# Mutating a nanobody against a DNA primase

Our target is DNA primase from Eubacteriales, possibly a single domain of it: MKSCRLCKEDYDEVKRLLSMERVAEFYGYKVQRGRVCLCPFHKDTHPSMKIYPDGKGFYCWSCGAGGDVVKFVGLLFGLGNREACLKLIDDFSLPIKTEGLTYREKRERQDRQNRYRKLRKFQEEAHSILWEYWKLLCNAAQQYSSPHFDEAMQELSIVEYWLECLKECPEEYYADRKAVRKLGEIERRIAGWDDFA

Our starting nanobody, numbered sequentially along the chain: EVQLQESGGGLVQAGGSLRLSCAASGRTSGINSIGWFRQAPGKEREFVAEITLVLGVTYYADSVKGRFTISRDNAKNTVYLQMNSLKPEDTAVYYCAALLTGSEEFSYWGQGTQVTVSS

Here is the predicted structure of the unmutated complex.
């Protein structure tokens, strides 16, 4: 059995092992006399967030934020419950088995996200170049007297093929150095479309 | 008639960083891509990285992925190779090269700049 996901029992154990006071102070929010602290969820110049004992959580009477230690960390760091729970286990070194991301795994995840953003940007830009060329070729193909008629007859099906490749297999297109170099040639061809030949 | 001038090479300790520059002059409007290659003593010249100048798409040899970053400054007609986490195996003469529009091979080469990584 290899499913060691966070279950209800793991959440309950985190809440049992960590007091709201300990968590708030760990993240830099001093719990003052009377079990109050400055609220981190709105601009607060007076302590307005109550810290309840025995794992019962927090509540800010000024902005209405409240919940348990997991919710607190989730609001602080913009995390969902699972990620906030995992953060607490990691930051406090709790004896709870998890499938956590190592530093290397966090780095690899960020690298995948960066590659996806680059691929998406490439896809949009390449489409713009190919689509503009396609429109110019289509217009030239309608007129035997166009100085671009022969080019249109030769290139239309190839450009349509590249547009389909960009749609269906953009990663393979992006990795194909010759195909990407051809996009640069096409963009220059578009820029010189009306130059005297 | 494209002229390429490399700079930024030198001696660095293992784990260190260097930034190479390739300044292009002449008929630079015909350049489609700039690449970096390297040649260690007794070895064949090998591909390191390439950047396309229109779309800025980058390619890397497997041996340098994650450590080297190629970039460009269009205003200066200059391409950079940021080399981080350098290893003694990276010791080589580094060349920049230009691929012209319509060409399948890099045809203009710089003189090269020496990079030496000491242990």

Every structure here is predicted, and every outcome is computed from those structures rather than measured.

## Leu55Phe

We begin with Leu55Phe in the nanobody's CDR2, which ranks worse than the starting design. The leucine nestles among the target's Phe122, Glu125, Ile129 and Leu183. With phenylalanine, the nanobody cannot be placed reliably, so we can only infer that a broad, rigid ring fits this mostly greasy patch less well.

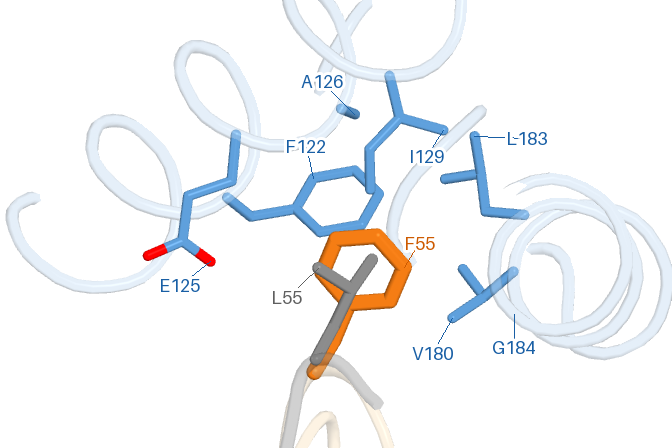
Leu55Phe near the target's Phe122, Ile129 and Leu183, with the old side chain gray, the new one orange and target residues blue. Each close-up shows one of several predicted models, with close polar atoms joined by dashes; the description keeps to bonds found in a majority of the models.

## Leu99Ser

Leu99Ser, in CDR3, also ranks worse. The leucine rests against the target's Arg181, and the serine candidate has no dependable placement. Arginine carries a hydrocarbon stem beneath its charge, which a small polar residue probably covers poorly.

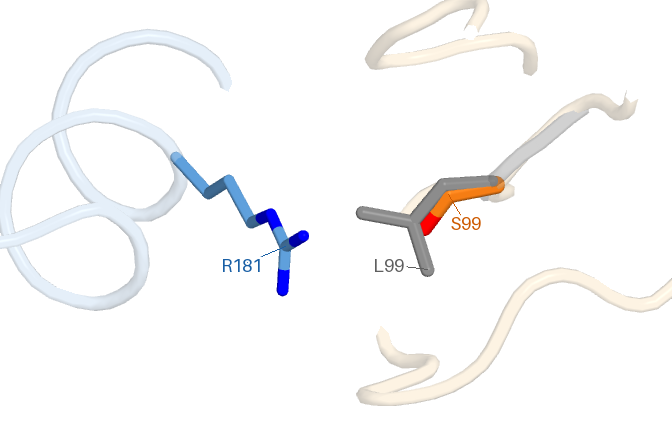
Leu99Ser beside the target's Arg181, overlaid on the earlier pose.

## Tyr59Lys

With Tyr59Lys in CDR2, the ranking is again worse. Tyrosine hydrogen-bonds to the backbone of the target's Tyr174 and lies against Ala175, Arg177 and Val180. The lysine complex is too uncertain to read, but losing the ring and bringing a positive charge toward Arg177 are both plausible costs.

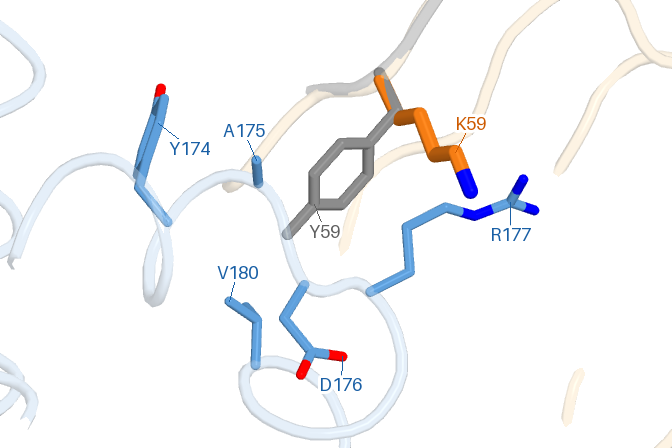
Tyr59Lys near the target's Tyr174, Ala175 and Arg177, overlaid on the earlier pose.

## Ile31Leu and Val54Thr

Together, Ile31Leu in CDR1 and Val54Thr in CDR2 rank better, and this candidate becomes the running best. Position 31 keeps its backbone hydrogen bond to the target's Arg188. Valine at 54 touches the target's Gly184 and Glu187; threonine, similar in shape, stays against Gly184 and hydrogen-bonds to Glu187. Meanwhile, our Leu55 loses touch with the target's Leu183. The new bond may help, but we cannot credit either mutation alone.

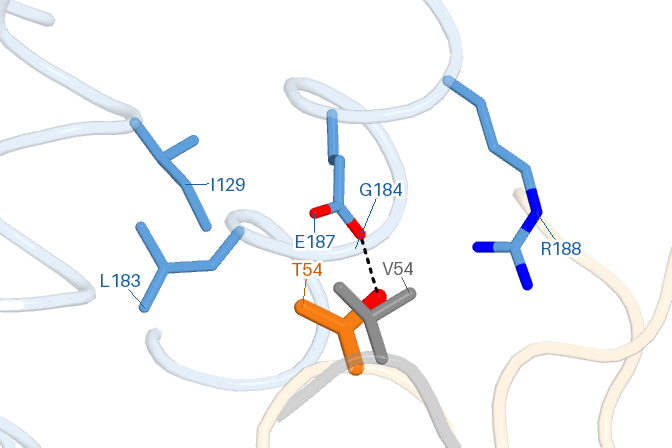
Val54Thr with the target's Gly184 and Glu187.

## Asn32Asp and Tyr59Asp

Pairing Asn32Asp in CDR1 with Tyr59Asp gives a candidate that ranks far worse than the running best. The original residues hydrogen-bond to the target's backbone, asparagine at Arg181 and tyrosine at Tyr174, and the mutant yields no trustworthy complex. Aspartate's side chain cannot donate such bonds or replace a ring, so either change could be responsible.

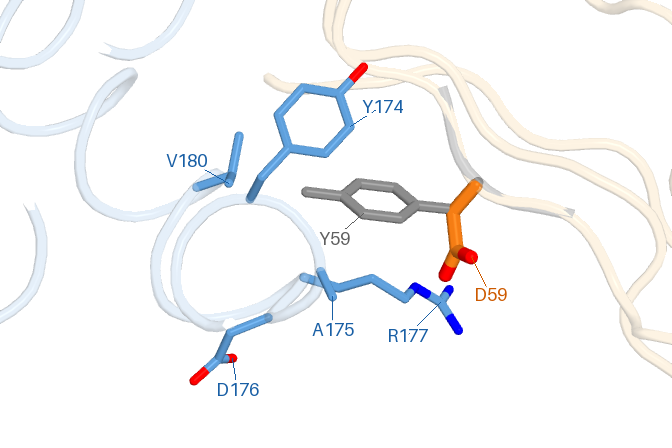
Tyr59Asp near the target's Tyr174, Asp176 and Arg177, overlaid on the earlier pose.

## Gly102Leu and Phe106Tyr

In CDR3, Gly102Leu with Phe106Tyr likewise ranks far worse. The glycine backbone hydrogen-bonds to the target's Glu185, while the phenylalanine only grazes Arg177 and Arg181. Where the replacements sit is uncertain. Leucine may prevent a loop shape that glycine allows, though we cannot separate that from the tyrosine's effect.

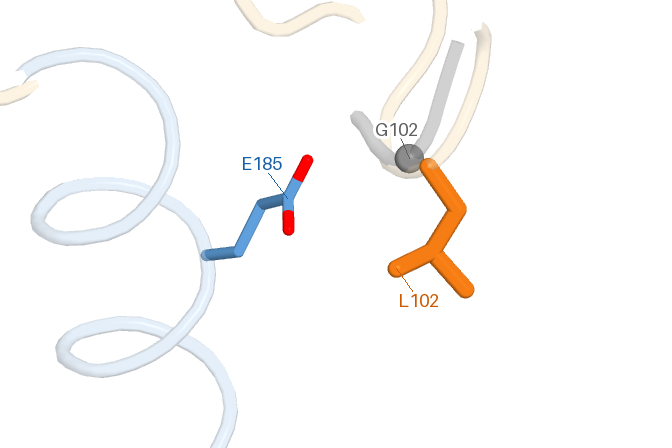
Gly102Leu beside the target's Glu185.

## Thr52Ile

Thr52Ile in CDR2 ranks better, and we carry it forward. Threonine touches the target's Val180, whereas isoleucine leans on Arg181, perhaps giving that arginine's stem a more suitable nonpolar neighbor. Nearby contacts shift too: our Leu55 regains the target's Leu183 but leaves Phe122 and Glu125, and our Thr54 leaves the target's Gly184. The benefit may therefore involve the whole loop.

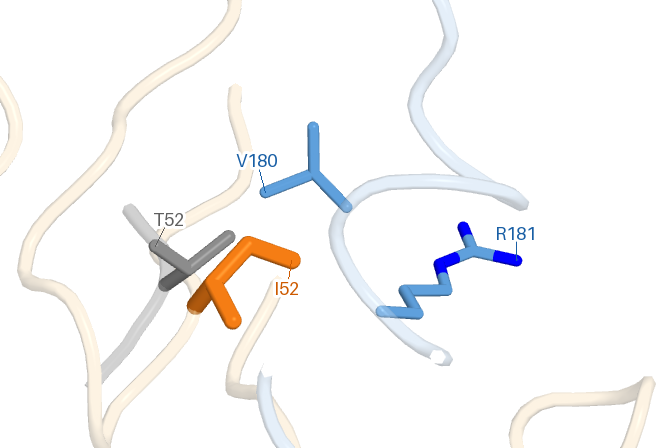
Thr52Ile with the target's Val180 and Arg181.

## Glu50Met

The candidate carrying Glu50Met, also in CDR2, ranks far worse. Glutamate forms salt bridges with the target's Arg177 and Arg181. Methionine has similar reach but no charge, and the prediction finds no convincing arrangement for it. This suggests that the negative charge is an anchor.

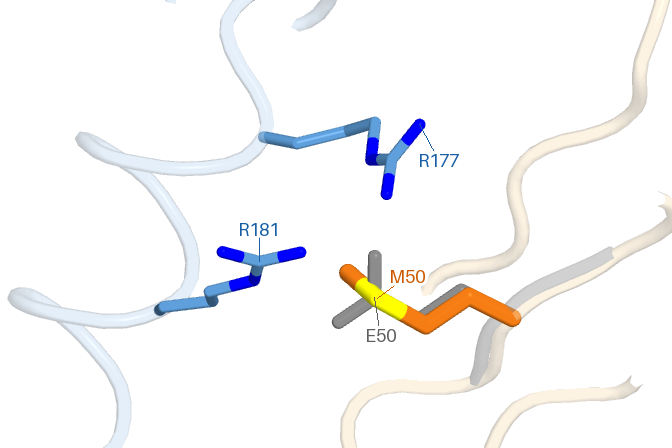
Glu50Met with the target's Arg177 and Arg181, overlaid on the earlier pose.

## Thr54Ile

Thr54Ile ranks about the same, so threonine stays. In the running best, it lies against the target's Arg188, while isoleucine reaches Ile129, Leu183, Gly184 and Glu187. Elsewhere in CDR2, some contacts form and others disappear. Notice that a broader footprint for one side chain need not improve the design.

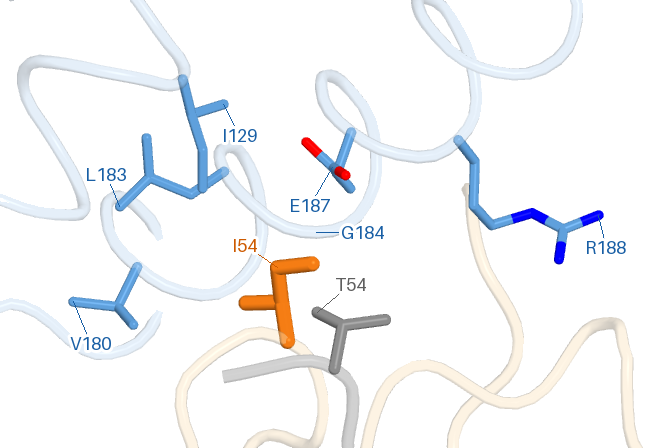
Thr54Ile among the target's Ile129, Leu183, Glu187 and Arg188.

## Leu55His

When we try Leu55His, the design ranks far worse. Leucine at this stage touches the target's Leu183 and Gly184, and histidine retains only Leu183, although our Ile52 and Thr54 pick up contacts. These modest shifts hardly explain so large a drop; possibly a polar ring is unwelcome on this hydrophobic surface.

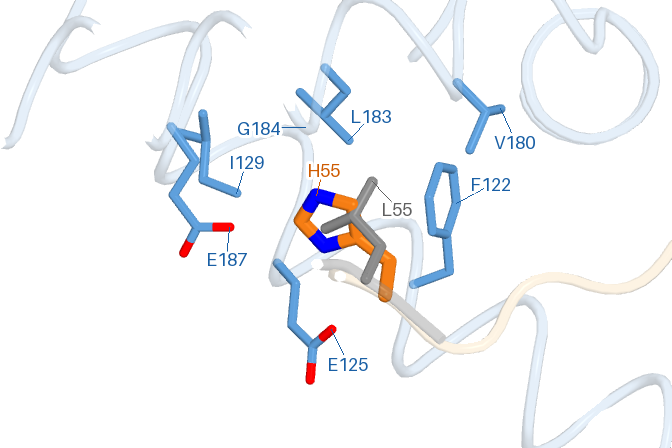
Leu55His near the target's Phe122, Leu183 and Gly184.

## Thr54Ser

Thr54Ser leaves the ranking essentially unchanged, and we keep threonine. Serine trades contact with the target's Arg188 for a hydrogen bond to Glu187. Since serine and isoleucine both match threonine, this position appears tolerant, with no strict need for a hydroxyl.

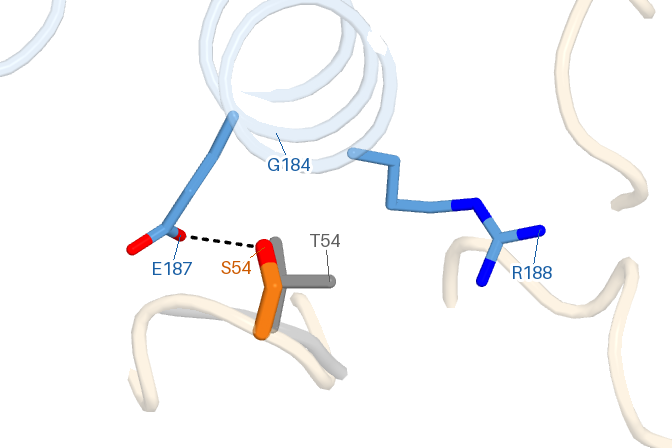
Thr54Ser with the target's Gly184, Glu187 and Arg188.

## Leu31Ile and Asn32Asp

Combining the reversion Leu31Ile with Asn32Asp ranks worse. Position 31 loses its backbone hydrogen bond to the target's Arg188 and makes no lasting contact. Position 32 exchanges its bond to the target's Arg181 backbone for a salt bridge with Arg188, but also sits near negatively charged Glu185. Repulsion and lost hydrogen bonds may outweigh the bridge, though each mutation's share is unknown.

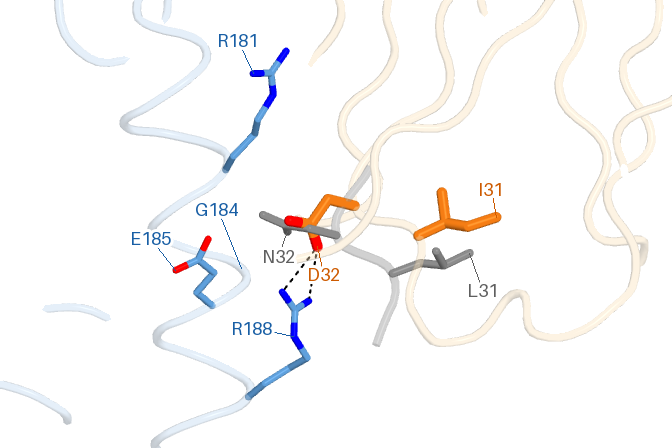
Leu31Ile and Asn32Asp near the target's Arg181, Glu185 and Arg188.

## Leu55Lys

Leu55Lys ranks far worse than the running best. Leucine's contacts with the target's Leu183 and Gly184 give way to a complex we cannot interpret reliably. Burying a charge here is probably costly, consistent with the poor showing of polar histidine, while phenylalanine's result suggests that shape matters too.

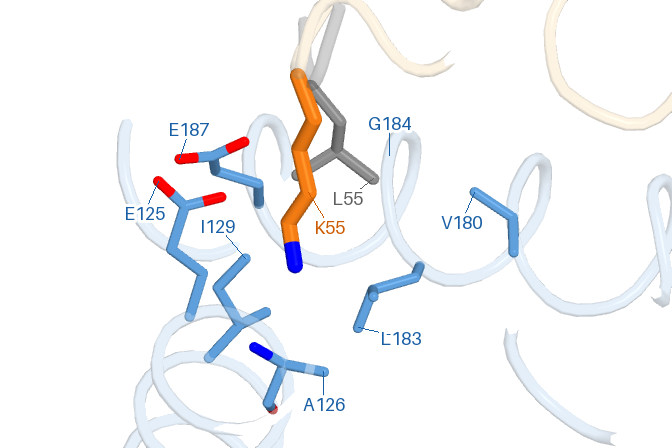
Leu55Lys near the target's Ile129, Leu183 and Gly184, overlaid on the earlier pose.

## Thr101Asp

Thr101Asp in CDR3 ranks better and joins the running best. Threonine touches the target's Glu185 and hydrogen-bonds to Arg188; aspartate touches both and forms a salt bridge with Arg188. That attraction seems to outweigh the like charge of Glu185. Here, unlike in the candidates with Asp32, our Asn32 keeps its hydrogen bond, and it also settles against the target's Arg181. Our Ile52 gains the target's Arg177 and Val180, while our Leu55 and Tyr59 lose Leu183 and Val180, respectively.

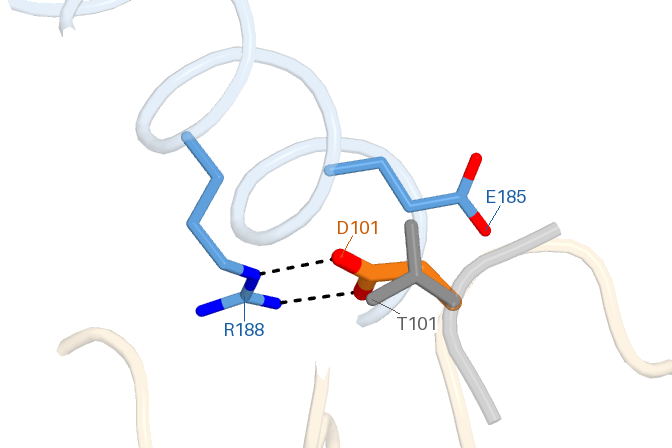
Thr101Asp with the target's Glu185 and Arg188.

## Thr54Ile and Tyr59Ile

A candidate with both Thr54Ile and Tyr59Ile ranks worse. Position 54 gives up a hydrogen bond to the target's Glu187 and spreads onto Ile129, Val180 and Leu183. Position 59 keeps only the target's Arg177, losing Ala175 and the bond to Tyr174. Our Leu55 and Asp101 also lose some packing. Because Thr54Ile alone is neutral in an earlier background, suspicion falls mainly on Tyr59Ile.

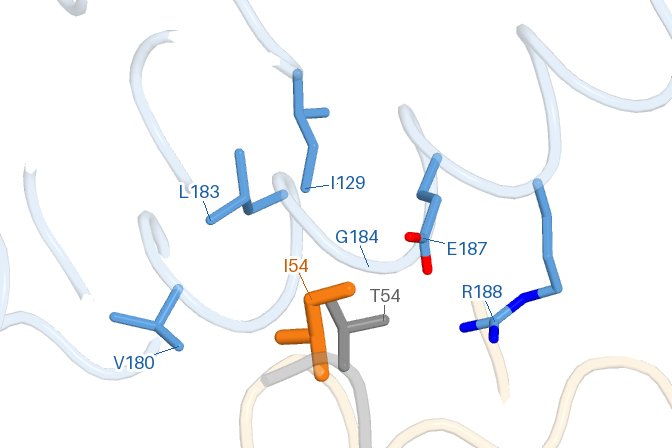
Thr54Ile among the target's Ile129, Val180, Leu183 and Glu187.

## Tyr59Ser

On its own, Tyr59Ser ranks worse. Serine still touches the target's Arg177, but loses Ala175 and the hydrogen bond to the Tyr174 backbone. A hydroxyl alone is apparently not enough without the ring that carries it into reach.

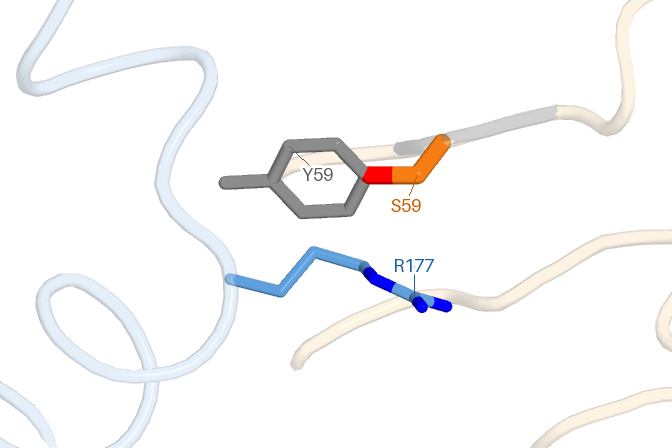
Tyr59Ser beside the target's Arg177, with the old binder overlaid on the new pose.

## Ile31Leu, Thr52Ile, Val54Thr and Thr101Asp

The overall best carries these four mutations, ranks far better than the start and has a confidently predicted interface.

Its sequence is: EVQLQESGGGLVQAGGSLRLSCAASGRTSGLNSIGWFRQAPGKEREFVAEIILTLGVTYYADSVKGRFTISRDNAKNTVYLQMNSLKPEDTAVYYCAALLDGSEEFSYWGQGTQVTVSS

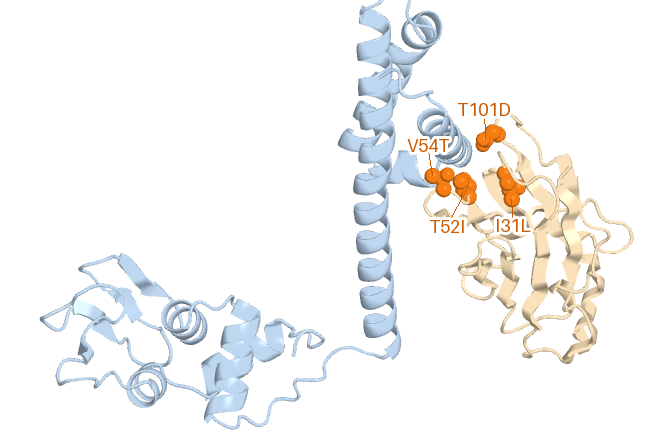
The whole final complex, with the target pale blue, the binder pale orange and the mutated side chains as orange spheres.

So what does this target want? The predictions favor carefully placed acids facing its arginines: the binder's Glu50 for Arg177 and Arg181, and Asp101 for Arg188. They also favor nonpolar cover for the target's Arg177 and Arg181, supplied by our Phe47, Ile52 and Leu99.

On the target's hydrophobic patch around Phe122 and Ile129, leucine is the best residue tried at binder position 55, with our Val57 alongside. At 59, the predictions prefer tyrosine, which combines packing with a bond to the target's backbone. Position 54 accepts threonine, serine or isoleucine. Our Asn32 and Gly102 seem worth keeping for their hydrogen bonds, though that evidence comes only from paired mutations.

The predictions argue against rings or a positive charge at 55, removing the charge at 50, a small polar residue at 99, and trading established hydrogen bonds for an acid near the target's Glu185.